# A minibinder for a Treponema PC4 domain protein

The target is a transcriptional coactivator p15 (PC4) C-terminal domain-containing protein from Treponema, possibly just one domain of it.

Target sequence: MKAKLTMYNHIGKLCEPNNGYTKEFNLVSWNNREPVYDIRTWNTDHTEWKEGITITHNEMCKFRKLSNDYFSAENTDEKLRSIYISFVSKLKNGSFDENLYNTLFEQLQKRFRRWKLESAIPVRLFQVCIDLLYVLSKDNQLLLQEDLEKIKTAKDEMYGLFMDLD

Starting binder: DDDDDDDDKVIRFDGDDGDDEDVVEDFVELIFDPIRRNLKDDTARDGDDDDDDVEEEIDELEEILRLARRMLYRLLNRYRRRRRRRR

The site is a largely helical face with a hydrophobic middle that includes Phe112, Trp115, Phe126, Ile130, Tyr134, Phe162 and Leu165. A short strand, Ala120 to Pro122, runs along one side. The starting binder pairs its own strand with this one and lays two helices across the face. It has 87 residues, so any higher number belongs to the target; lower numbers are the binder's unless stated otherwise.

All structures and binding effects here are computed, and only experiments could confirm them. Each variant is built on the best design so far, called the template.

## The second helix and the aromatic cluster

The first variant is Ala68Val, in the binder's second helix, where alanine rests against Phe126. This binder is predicted to bind about as strongly as the template. Valine also reaches Ile130 and Phe162, but neighbouring Ile64 and Met71 lose some packing, so the added bulk may only redistribute contact. Ala68 stays.

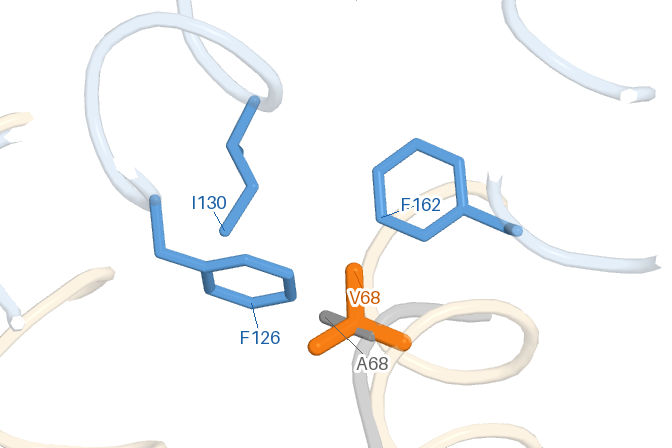
Ala68Val with Phe126, Ile130 and Phe162, showing the old side chain in gray, the new one in orange and the target's residues in blue. Each close-up shows one of several predicted models, with close polar atoms joined by dashes; the text goes by what most predictions agree on, which may be fewer bonds.

Met71Tyr, one turn along, replaces a methionine lying among Phe112, Trp115, Phe126, Phe162 and Leu165. Carrying it, the binder is greatly improved in predicted binding and becomes the template. Tyrosine keeps these partners except Trp115, while Ile11, Phe27 and Ile35 pick up packing elsewhere. A broad, rigid ring plausibly fills this aromatic pocket better than a flexible methionine does.

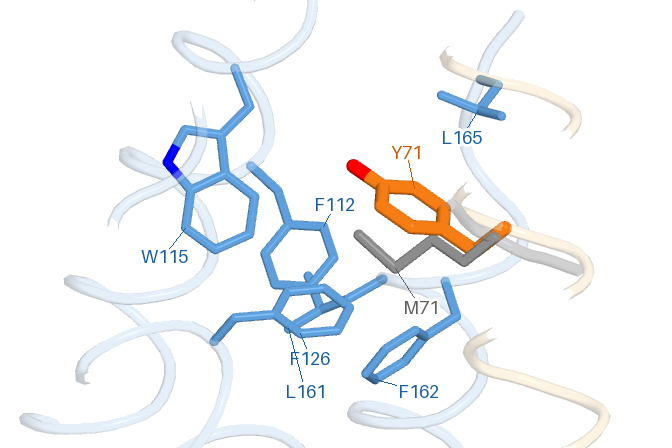
Met71Tyr among the target's Phe112, Trp115, Phe126, Leu161, Phe162 and Leu165.

## The N-terminal loop and the flanking helices

Asp6Leu and Asp7Glu alter the loop before the binder's strand, and Phe27Met alters the first helix. Asp6 has no steady partner, Asp7 forms a salt bridge with Arg124, and Phe27 touches Ile121, Val123 and Phe126. Together the swaps probably make no difference to predicted binding. Glu7 keeps the bridge, Leu6 finds Val123, and Met27 lets go of Ile121. Small gains and losses may cancel, and the template stands.

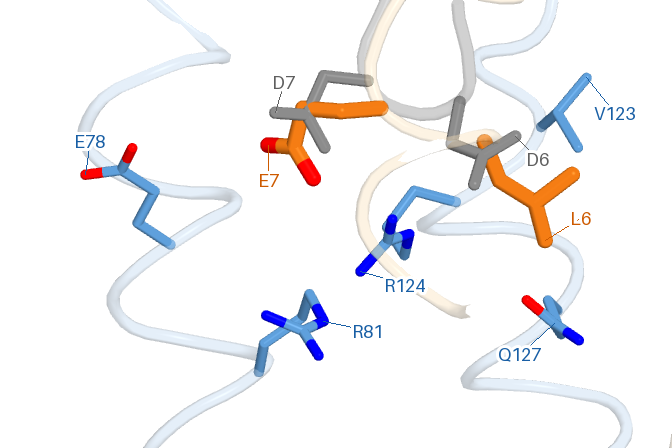
Asp7Glu and Asp6Leu near the target's Glu78, Val123, Arg124 and Gln127.

Next come Leu30Gln, Phe32Leu and Ile35Met, first-helix positions that touch Val123, Ile130 and Tyr134 respectively. This binder is expected to bind about as well as the template. Gln30 and Leu32 make no steady contact, but Met35, Leu65 and Ala68 all settle against Ile130, perhaps compensating. The swaps are dropped.

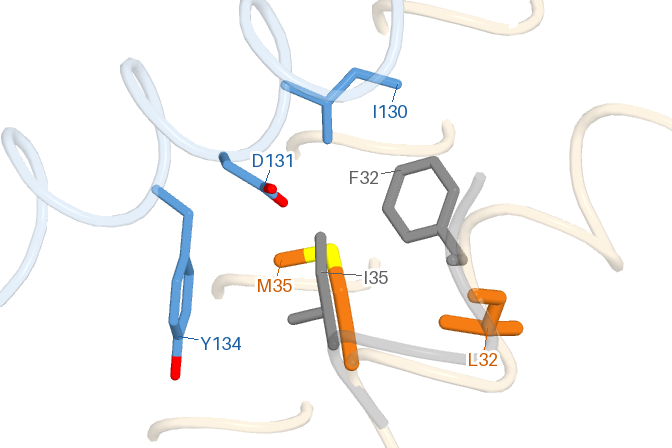
Ile35Met and Phe32Leu beside the target's Ile130, Asp131 and Tyr134.

Asp6Glu, Phe32His, Leu39Pro and Arg78Lys arrive together. Asp6 is unengaged, Phe32 leans on Ile130, Leu39 grazes Tyr134, and Arg78 hydrogen-bonds to the backbone of Leu165. With these swaps, modelled binding is severely impaired, and the template is kept. No reliable bound arrangement emerges, so there are no new contacts to read. Proline lacks the amide hydrogen that a helix needs, making Pro39 a suspect, though the more polar His32 or the other swaps could contribute.

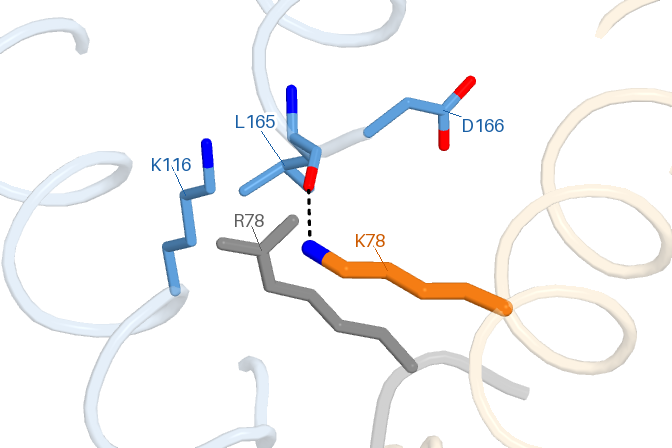
Arg78Lys with the target's Lys116, Leu165 and Asp166.

Another variant combines Asp7Glu with Glu57Lys, Leu75Pro and Tyr79Val in the second helix. Asp7 pairs with Arg124, Glu57 brushes Tyr134 and Lys138, Leu75 touches Ile121, and Tyr79 lies on Ser119 while bonding to the Trp115 backbone. The set is predicted to impair binding greatly and is discarded. Again the binder cannot be placed with confidence. Glu7 was tolerated earlier, so suspicion falls on the helix swaps, especially a proline one turn from Tyr71.

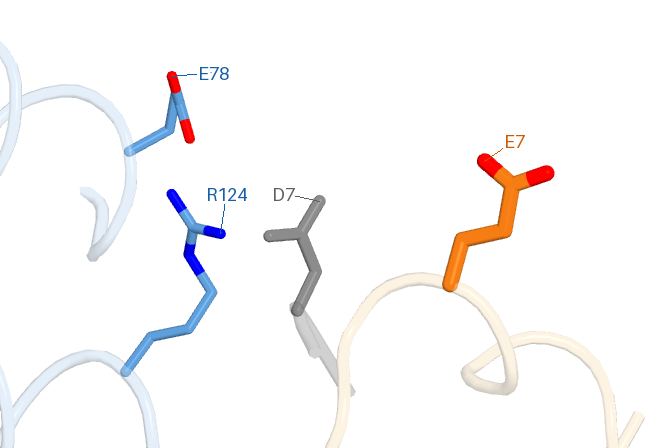
Asp7Glu with the target's Glu78 and Arg124, the variant overlaid on the earlier design's pose.

## The strand pairing

Asp7Pro, Lys9Asp and Val10Tyr change the strand and its approach, alongside Arg78His. Before the swaps, Asp7 bridges to Arg124, Lys9 meets Val123 through both backbone and side chain, Val10 touches Ala120, and Arg78 bonds to Leu165. Computed binding matches the template's, which stays in place. Pro7 gives up the bridge, Tyr10 spreads over Ala120, Ile121 and Pro122, and His78 turns to Lys116. Asp9 keeps the backbone bond to Val123, as one might expect of a bond that needs no particular side chain.

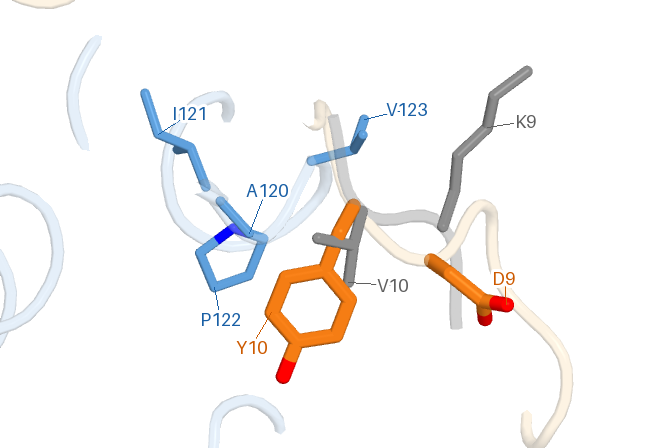
Val10Tyr and Lys9Asp along the target's Ala120, Ile121, Pro122 and Val123.

## The Tyr134 side and the pocket

Ile35Tyr, Glu60Leu and Arg82Glu span both helices. Ile35 touches Tyr134, Glu60 touches Ser137, and Arg82 bonds to the backbone of Lys116 and Leu117. Carrying all three, the binder is improved in predicted binding and becomes the template. Tyr35 stays on Tyr134 and adds a hydrogen bond to Asp131. Leu60 covers Tyr134, Ser137 and Lys138, whereas Glu82 only skims Lys116. Fuller burial of Tyr134 is a plausible reason, but no single swap can be credited.

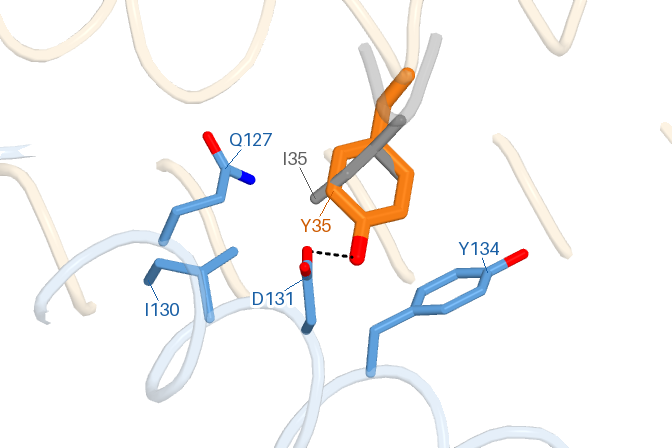
Ile35Tyr with the target's Gln127, Ile130, Asp131 and Tyr134.

Tyr71Ile changes only the pocket residue, which in this template touches Phe112, Trp115, Phe126, Phe162 and Leu165. The swap is predicted to weaken binding, so Tyr71 stays. Isoleucine reaches neither Phe112 nor Trp115, and Glu63 loses a hydrogen bond to Tyr159. A short, branched side chain apparently leaves part of the pocket empty.

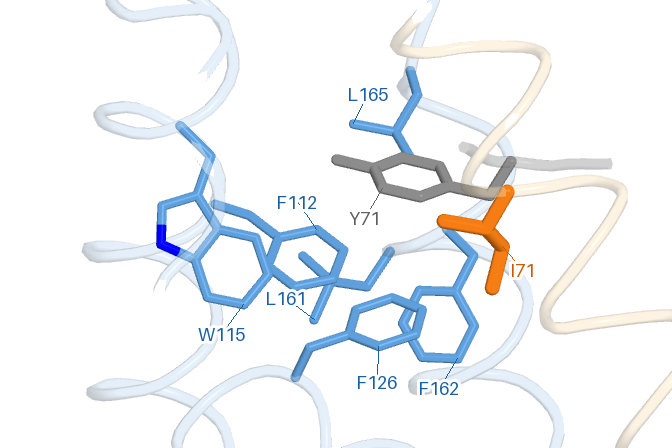
Tyr71Ile among the target's Phe112, Trp115, Phe126, Leu161, Phe162 and Leu165.

## The edges of the site

The next variant carries Lys9Arg, Ile11Leu, Asp22Glu and Glu82Arg. Lys9 and Ile11 make the backbone bonds to Val123 and Ile121, with the Ile11 side chain on Val123. Asp22 has no steady partner, and Glu82 skims Lys116. This binder is expected to bind more strongly than the template and replaces it.

Both backbone bonds survive, Arg9 now leans on Val123 and Leu11 on Ile121, and Glu22 remains unengaged. The restored Arg82 bonds to Ser119 and to the backbone of Lys116 and Leu117, donating hydrogen bonds that glutamate cannot. Either that or snugger strand packing could explain the gain.

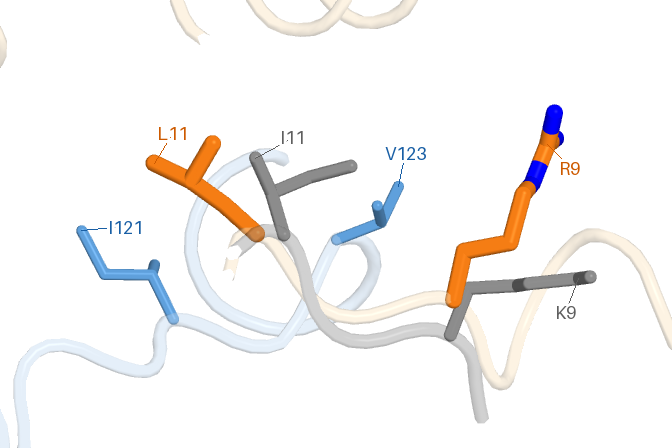
Ile11Leu and Lys9Arg against the target's Ile121 and Val123.

Asp6Leu returns with Leu39Ile and Glu57Asn. Neither Asp6 nor Leu39 has a steady contact, while Glu57 lies against Tyr134 and hydrogen-bonds to it. With these swaps the binder is impaired in modelled binding, and the template stands. Leu6 grazes Arg124 and Ile39 reaches Tyr134, but the shorter Asn57 loses the hydrogen bond and Tyr35 slides off Tyr134 toward Ile130 and Asp131. A disturbed arrangement around Tyr134 may be the cost.

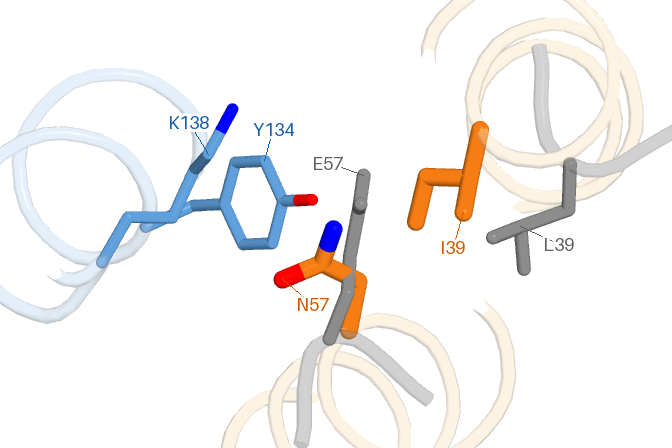
Glu57Asn and Leu39Ile near the target's Tyr134 and Lys138.

## The central hydrophobic patch

Arg9Met, Phe27Lys, Ile31Leu and Tyr71Trp are tried together. Arg9 touches Val123, Phe27 touches Ile121, Val123 and Phe126, Ile31 spans Phe126, Gln127 and Ile130, and Tyr71 fills the pocket. The set probably leaves predicted binding unchanged and is not kept. Met9 holds Val123, Leu31 trades Ile130 for Val123, and Lys27 disengages. Trp71 adds Trp115 and Ile121 but leaves Leu165. The pocket seems to accept a larger ring, though its own effect is masked by the other swaps.

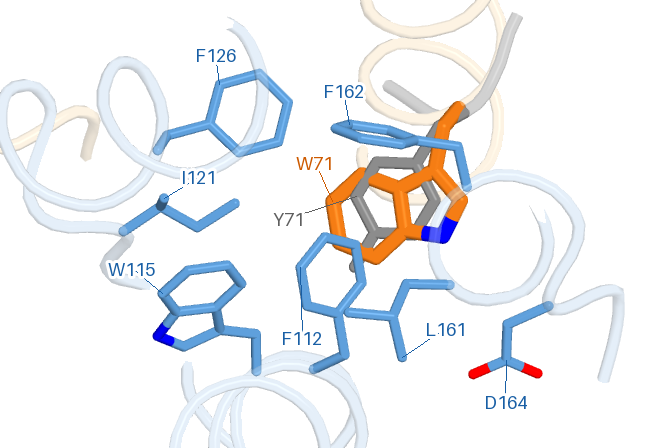
Tyr71Trp among the target's Phe112, Trp115, Ile121, Phe126, Leu161 and Phe162.

Asp6Leu, Arg9Lys, Tyr35Glu and Tyr71Phe follow. Asp6 is free, Arg9 meets Val123, Tyr35 engages Asp131 and Tyr134, and Tyr71 sits in its pocket. Computed binding is weaker than the template's, so none is kept. Leu6 grazes Arg124, Lys9 keeps its contacts, and Phe71 retains all the pocket partners and adds Trp115. Glu35 loses both its partners and puts an acid near Asp131. That makes it the likeliest cause, although the missing hydroxyl at 71 may also matter.

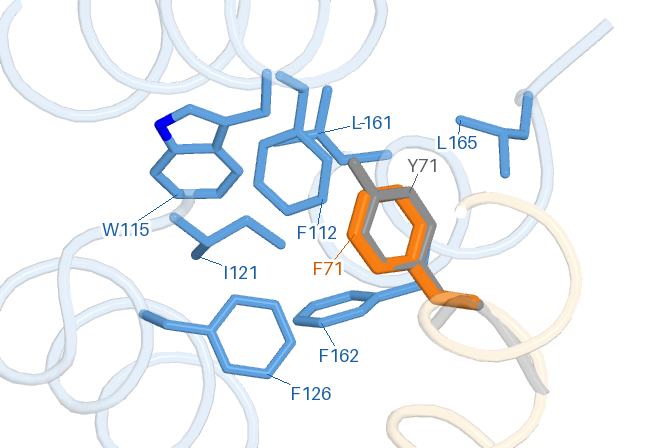
Tyr71Phe among the target's Phe112, Trp115, Ile121, Phe126, Phe162 and Leu165.

## Around Arg124 and Asp131

Asp7Tyr alone replaces the loop residue that holds Arg124 by a salt bridge and a backbone hydrogen bond. Carrying it, the binder is essentially unchanged in predicted binding, and Asp7 stays. Tyrosine lies against Arg124 without either bond. As the earlier proline variant also suggests, this peripheral charge pair seems dispensable.

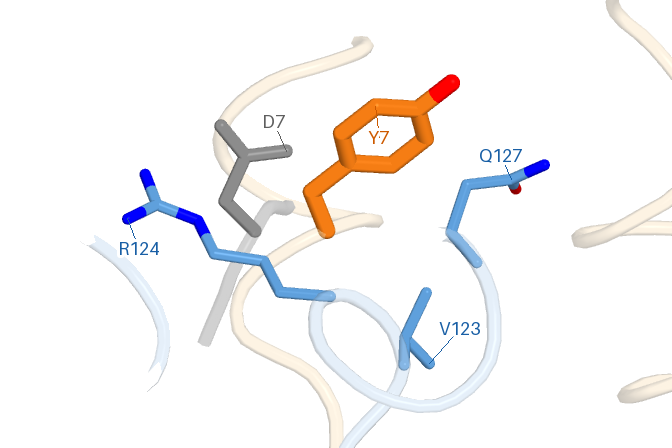
Asp7Tyr beside the target's Val123, Arg124 and Gln127.

Tyr35Glu, Asn38Leu and Leu39Ile cluster in the first helix, where Tyr35 engages Asp131 and Tyr134 and the other two have no steady partner. The set is predicted to impair binding and is dropped. Leu38 reaches Val128 and the target's Arg81 and Tyr84, while Ile39 meets the target's Tyr84, Ile85 and Val88. Glu35 again holds nothing, and Leu67 leaves Met163. The new patch apparently fails to make up for those losses.

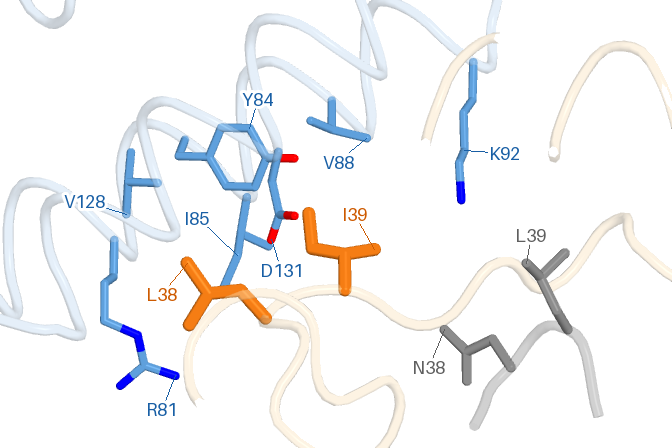
Asn38Leu and Leu39Ile near the target's Arg81, Tyr84, Ile85, Val88 and Val128, with the old binder overlaid on the new pose.

## What the target asks of a binder

The best design differs from the start by Lys9Arg, Ile11Leu, Asp22Glu, Ile35Tyr, Glu60Leu and Met71Tyr. It is predicted to bind far better, with a confidently modelled interface.

Final binder: DDDDDDDDRVLRFDGDDGDDEEVVEDFVELIFDPYRRNLKDDTARDGDDDDDDVEEEIDLLEEILRLARRYLYRLLNRYRRRRRRRR

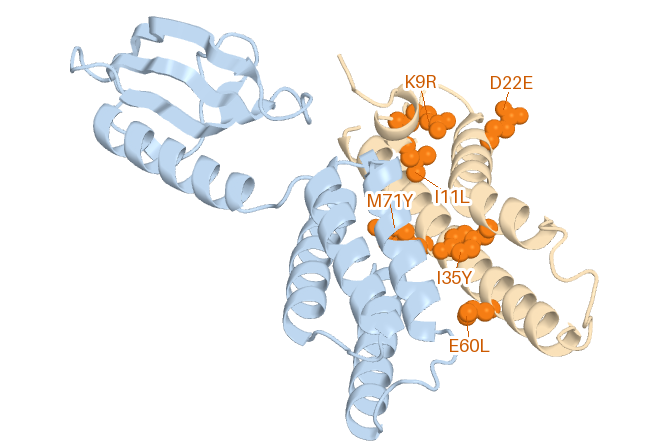
The final complex, with the target in pale blue, the binder in pale orange and side chains that differ from the start as orange spheres.

Above all, the predictions favor a large aromatic at binder position 71, facing Phe112, Phe126, Phe162 and Leu165. Tyrosine is best supported, and tryptophan may be tolerated. Hydrophobic residues at 31, 64, 67, 72 and 75 line the surrounding face, though most were never varied.

Around Tyr134, the favored combination is Tyr35 bonding to Asp131, Leu60 for packing and Glu57 accepting a hydrogen bond. Along the target's strand, it is backbone pairing through positions 9 and 11, with Leu11 on Ile121. Arg82 supplies donors to the backbone of Lys116 and Leu117. Evidence for these choices comes from grouped swaps, and position 7 appears free to vary.

The predictions argue against a short, branched residue at 71 and, less directly, against an acid at 35 or proline in either helix. Extra contacts at the rim are no guarantee of better modelled binding when the pocket or the Tyr134 cluster is disturbed.